# Mutating a minibinder against the anthrax toxin regulator's PRD domain

The target is the PRD domain of the anthrax toxin expression trans-acting positive regulator from Bacillus anthracis.

Target sequence: PFPYINKQNITDLINKMEKILNVQMYTYSKHKLCVLFAITISRLLSGNTIDNVSGLILVNKNDDHYKTVASITSELQNSFGVTLHETEISFLALALLLSLGNSITT

Starting binder: MDIIDKAEEIVEEAKSPKDLIERVKKLSPEEVKELIKRYPKESGNKRIAPIIEIVVFLYFFIN

In silico complex, binder last:
């Protein structure tokens, strides 16, 4: 079963990312991103990772969205007791990019 | 083509994040429903389960 995860901590991190990127997400987009972060945390707590999937399909390390997610990973890891590898950061970065309604230009 | 094979192709053959998104966009709602239906059967497969997760979540975010 899905453990209860403190939604406020995730929301605070999402708000921080909005500030870093100087953007404002629509409420529904922010909700979807919050759900994805919660699912990702739940997967990592269960030891399930996406590292076995090719990383070539994800946002690269030079992308501002990757950098933004990376900038809050310490807080995320400390708050929930999880470890995020580059593949997970890249996936969350793609989700962040899509939540902002941006076209991928890389 | 089997929908699992199609999902694998989307993930493995995409050349960029943009290409990946465009390929996911081309999936029909019925194809996505089939992936969701198949997911519990594949949940123990460390290669296939993440592929389905990636494709379904991306489709969700696009739409």

All structures and binding effects here are computed rather than measured, so read them as predictions.

## Binder helix 4 and the region around Pro17

Trial 1. What does F61M do to the interaction with the target?

Prediction: It tightens the interaction and becomes the baseline, the design that further mutations build on. In binder helix 4, Phe61 rests against target Lys32, Leu33, Leu36, Ala95 and Leu98. Met61 trades Ala95 for Ser99 and adds a backbone hydrogen bond to Lys32. A flexible chain may fit this largely hydrophobic patch better than a phenyl ring.

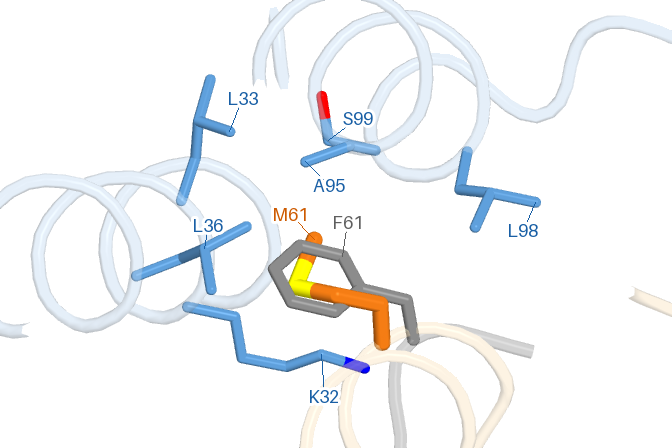
F61M, with the old side chain gray, the new one orange, and target residues including Lys32, Leu36 and Ser99 blue. In every panel, a dashed line is a polar contact in that particular model; the text follows the consensus of the predictions, so the two can differ.

Trial 2. Should E12N/S16T be considered a downgrade from the baseline?

Prediction: Yes, a downgrade. Binder position 12 still only grazes target Ser54 and Gly55. Thr16 keeps serine's hydrogen bond to the target Thr106 backbone and adds packing there. Elsewhere, binder Met61 gains target Ala95 while Pro17 loses target Leu58. These small shifts leave the cause unclear.

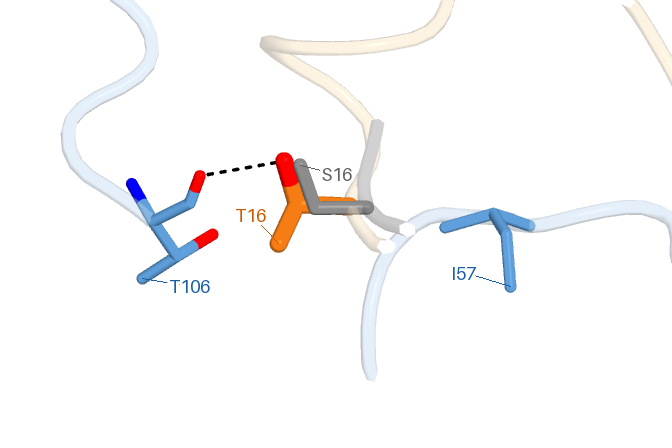
S16T beside target Ile57 and Thr106.

Trial 3. Is P17M/M61I predicted to be the better binder here?

Prediction: No, it is predicted to be worse. Binder position 17 keeps target Ile57 but exchanges Leu58 for Val59. Position 61 gains target Ala95 but stops packing against Lys32, Leu33 and Ser99. Branched isoleucine may lack methionine's reach, though either mutation could be responsible.

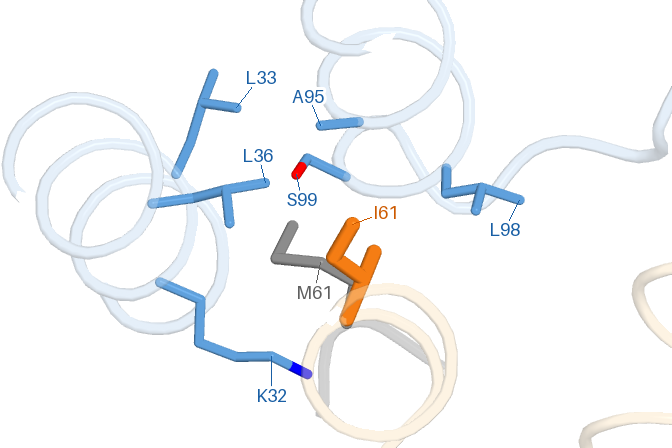
M61I among target Lys32, Leu33, Leu36, Ala95, Leu98 and Ser99.

Trial 4. Does S43A/F57G clear the bar set by the baseline?

Prediction: Yes, it far surpasses the baseline and replaces it. Binder Ser43 has no stable partner, and Ala43 just brushes target Asn48. Binder Phe57 lies against target Leu36 and Ile39, whereas Gly57 scarcely reaches Leu36 and Phe91. Meanwhile, binder Phe60 gains target Val35 and Met61 gains target Ala95. Removing the ring may let helix 4 settle better, but neither mutation is tested alone.

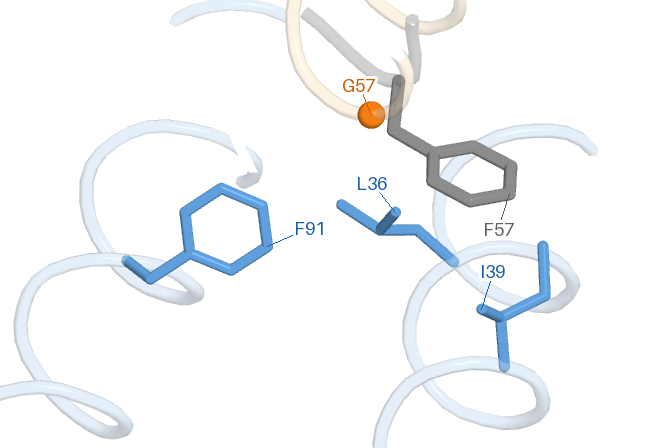
F57G opposite target Leu36, Ile39 and Phe91.

Trial 5. How does I54V/M61Y look for binding?

Prediction: Very poor; modelled binding deteriorates sharply. In the baseline, binder Ile54 nestles among target Ile50, Val53, Leu56 and Phe91, and Met61 occupies the patch around target Leu36 and Leu98. The variant cannot be placed reliably on the target, so its contacts are unknown. Valine might underfill one site, or tyrosine crowd the other.

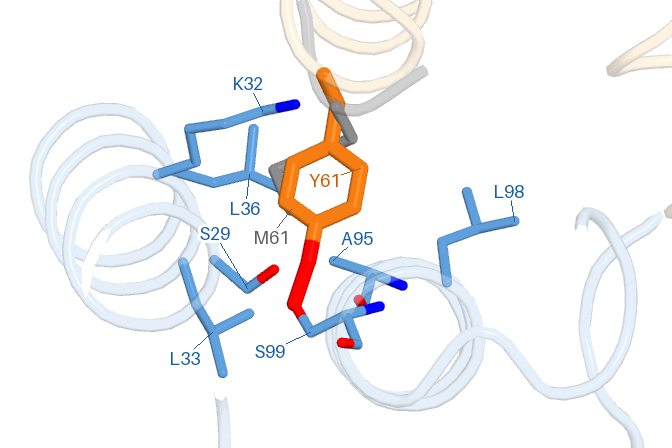
M61Y with target residues including Lys32, Leu36 and Leu98.

Trial 6. What does P17N/I21V do to the interaction?

Prediction: It loosens the interaction. In binder helix 2, Pro17 sits against target Ile57 and Leu58, while Asn17 finds no lasting contact. Shortening binder Ile21 to valine keeps target Leu94 and Ile104 but gives up Leu98. New contacts from binder Lys15 apparently do not compensate. Polar asparagine may suit proline's hydrophobic partners poorly, although its effect is not isolated.

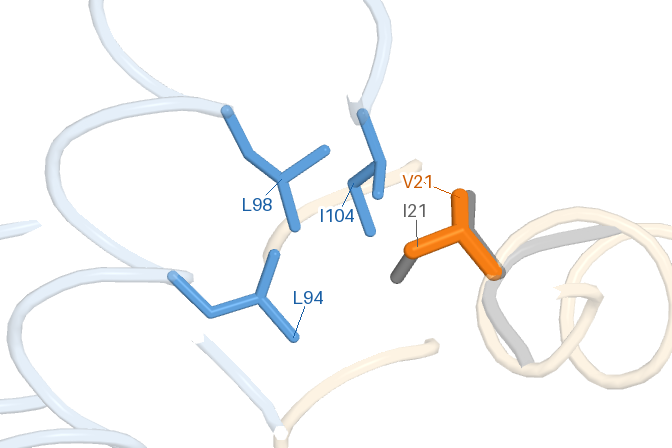
I21V near target Leu94, Leu98 and Ile104.

## The target loop from Gly47 to Val59 and its surroundings

Trial 7. Is P50F a downgrade from the baseline?

Prediction: Yes, a large downgrade. Binder Pro50 meets target Ile50 and Val53. Phe50 keeps both and adds target Leu56, Thr87, Glu88 and Phe91, but binder Pro17 loses target Ile57 and Leu58, and Ile21 loses target Ile104. The bulky ring may gain its contacts by levering helix 2 away.

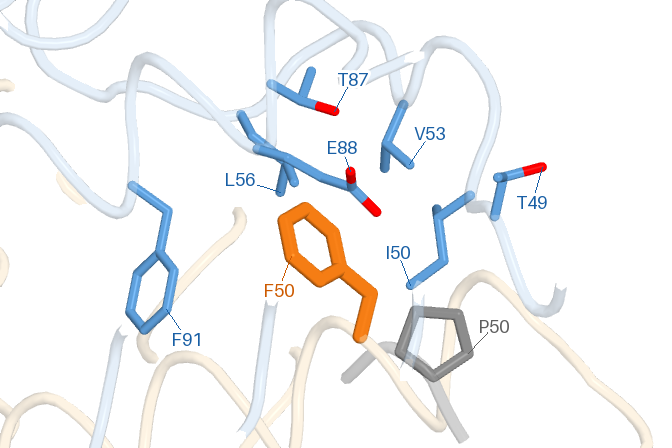
P50F with target Ile50, Val53, Leu56 and Phe91.

Trial 8. Is S16Q/E53W expected to bind better than the baseline?

Prediction: No, it is comparable, and the baseline stays. Binder position 16 loses its hydrogen bond to the target Thr106 backbone and merely skims Ile57. Binder Glu53 forms a salt bridge with target Arg43, whereas Trp53 lies against Arg43 and Asn48. Added packing may offset the lost polar interactions.

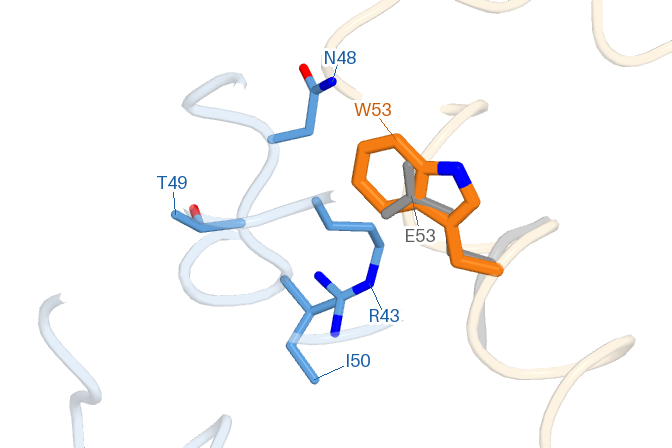
E53W beside target Arg43 and Asn48.

Trial 9. Is E12K/I21V at least as good as the baseline?

Prediction: Yes, it surpasses it, and both mutations carry forward. In binder helix 1, Glu12 hardly reaches target Ser54 and Gly55, while Lys12 packs against Ser54, perhaps through its greater length. Binder Val21 this time keeps target Leu94 and Leu98 and loses Ile104. Since I21V also appears in a losing pair, lysine is the likelier contributor.

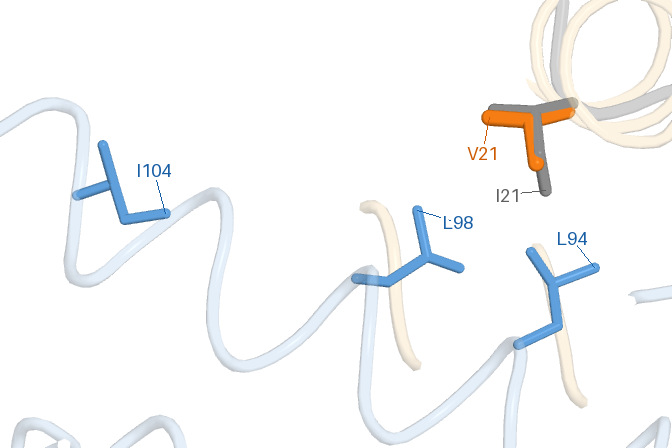
I21V facing target Leu94, Leu98 and Ile104.

## Binder helix 4 against the target helices

Trial 10. How does G57F/M61F look for binding?

Prediction: Poor; computed binding falls a long way. Restoring binder Phe57 brings packing with target Leu36, Ile39 and Phe91, but Phe61 lacks methionine's contact with target Ser99 and its backbone hydrogen bond to Lys32. Binder Phe60 also loses target Val35, and Val21 loses target Leu94. As trials 1 and 4 suggest, these rings may keep the helix from seating well.

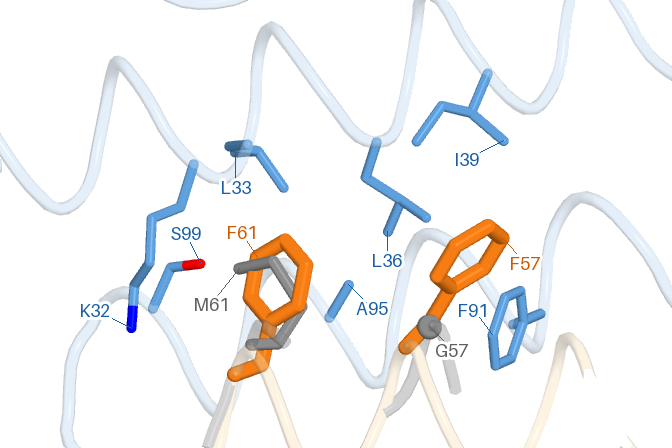
G57F/M61F against target Lys32, Leu36, Ile39 and Phe91.

Trial 11. What does M61H do to the interaction?

Prediction: Nothing notable; the interaction holds, and Met61 stays. Histidine gives up packing with target Leu36 and Ser99 but forms hydrogen bonds to Ser99 and the Ala95 backbone. Binder Phe60 loses target Lys32 and Val35. Bonds to the patch's polar groups may balance those losses.

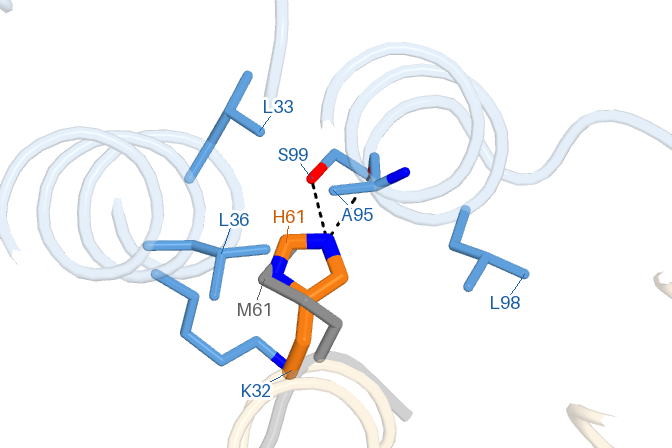
M61H among target Lys32, Leu36, Ala95 and Ser99.

Trial 12. Should A49H/E53H count as a downgrade?

Prediction: No, essentially a lateral move, so the baseline stands. Binder Ala49 has no regular partner, while His49 hydrogen-bonds to target Asn48. Binder His53 replaces the salt bridge to target Arg43 with a hydrogen bond and adds packing with Ile39, Thr40 and Phe91. However, binder Ile54 loses target Val53, and Met61 loses its backbone bond to target Lys32. Gains and losses may cancel.

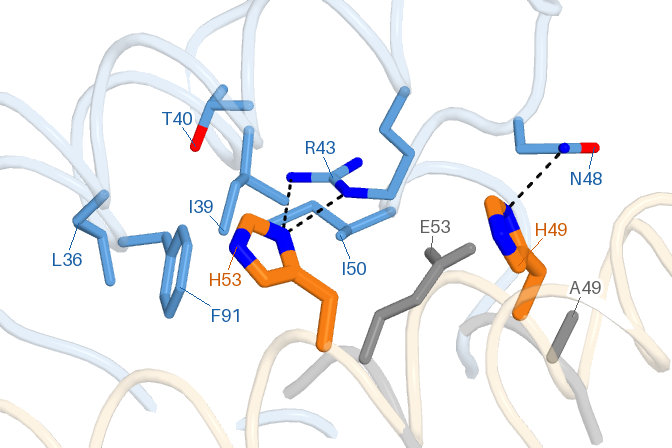
A49H/E53H near target Ile39, Thr40, Arg43, Asn48 and Phe91.

## Contacts along the target loop

Trial 13. Is V11W predicted to be the better binder?

Prediction: No, it is far worse. Binder Val11 touches target Leu56, and tryptophan extends to Val53 and Leu58 as well. Yet binder Val21, Pro50 and Ile54 lose target Leu94, Ile50 and Val53, respectively. As with P50F, a large ring against this loop seems to disturb packing elsewhere.

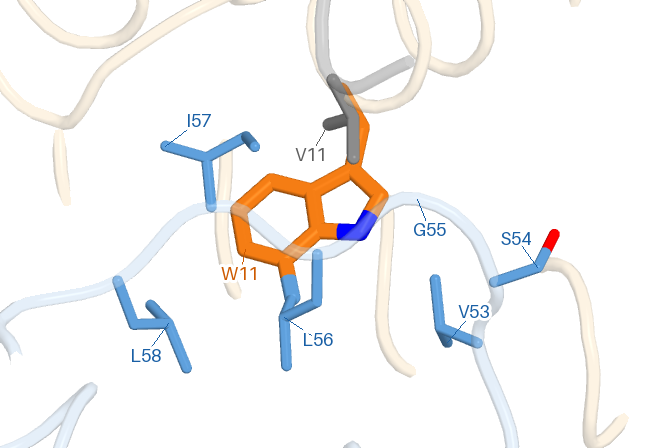
V11W along target Val53 through Leu58.

Trial 14. Does K12E measure up to the baseline?

Prediction: No, it falls short. Binder Lys12 packs against target Ser54, while glutamate returns to glancing contact with Ser54 and Gly55. With binder Val21 held constant, this reversal isolates a predicted benefit from lysine. No salt bridge appears here, so better reach to the loop is a plausible reason.

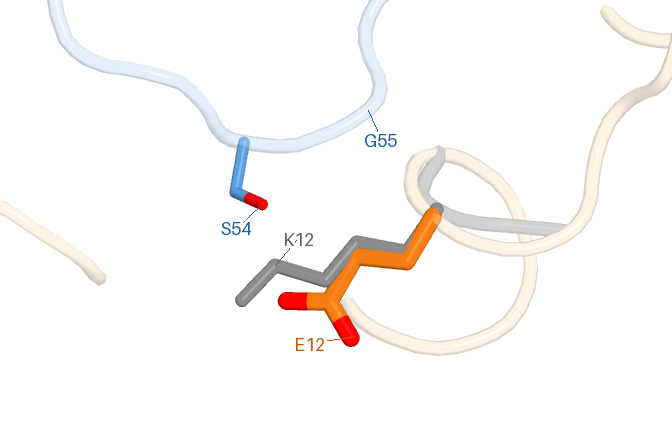
K12E beside target Ser54 and Gly55.

Trial 15. How does K46P/A49H look for binding?

Prediction: Unremarkable, with binding about unchanged, and neither mutation is kept. Binder Lys46 only brushes target Gly47, whereas Pro46 makes a backbone hydrogen bond to target Asn52. Unlike alanine, binder His49 contacts target Arg43 and hydrogen-bonds to Asn48. Binder Ile54 again loses target Val53, which may offset the new bonds.

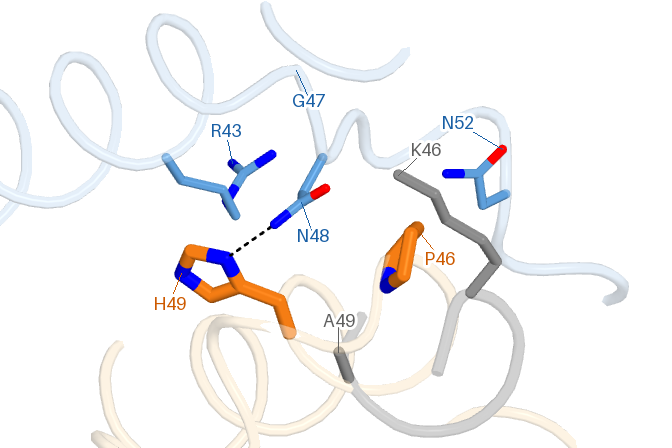
K46P/A49H near target Arg43, Gly47, Asn48 and Asn52.

## The whole interface

The best design comes from trial 9 and carries E12K/I21V/S43A/F57G/F61M. It is predicted to bind far better than the starting binder, with a confidently modelled interface.

Final binder: MDIIDKAEEIVKEAKSPKDLVERVKKLSPEEVKELIKRYPKEAGNKRIAPIIEIVVGLYFMIN

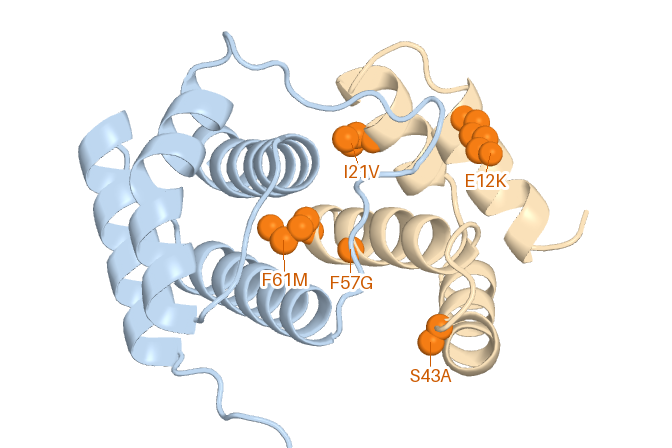
The final complex, with the target pale blue, the binder pale orange and side chains that differ from the start as orange spheres.

The predictions favor a mostly hydrophobic interface carried by binder helix 4. Its Pro50 and Ile54 hold the target loop at Ile50 and Val53, its Leu58 meets target Phe91 and Leu94, and its Phe60 meets target Lys32 and Val35. Binder position 61 favors flexible methionine, with hydrogen-bonding histidine comparable. Phenylalanine does worse there, as do the pairs containing isoleucine or tyrosine. Glycine is favored at binder position 57, at least alongside Ala43. Binder Glu53 pairs with target Arg43, though variants with tryptophan or histidine there fare similarly.

On binder helices 1 and 2, the predictions favor compact valine at 11, lysine over glutamate at 12, and retaining proline at 17 with an aliphatic side chain at 21. They argue against large aromatic rings at binder positions 11 and 50, and against restoring both phenylalanines at 57 and 61: each adds local contacts while packing is lost elsewhere. Extra hydrogen bonds around target Asn48 bring no clear predicted gain in the pairs tried.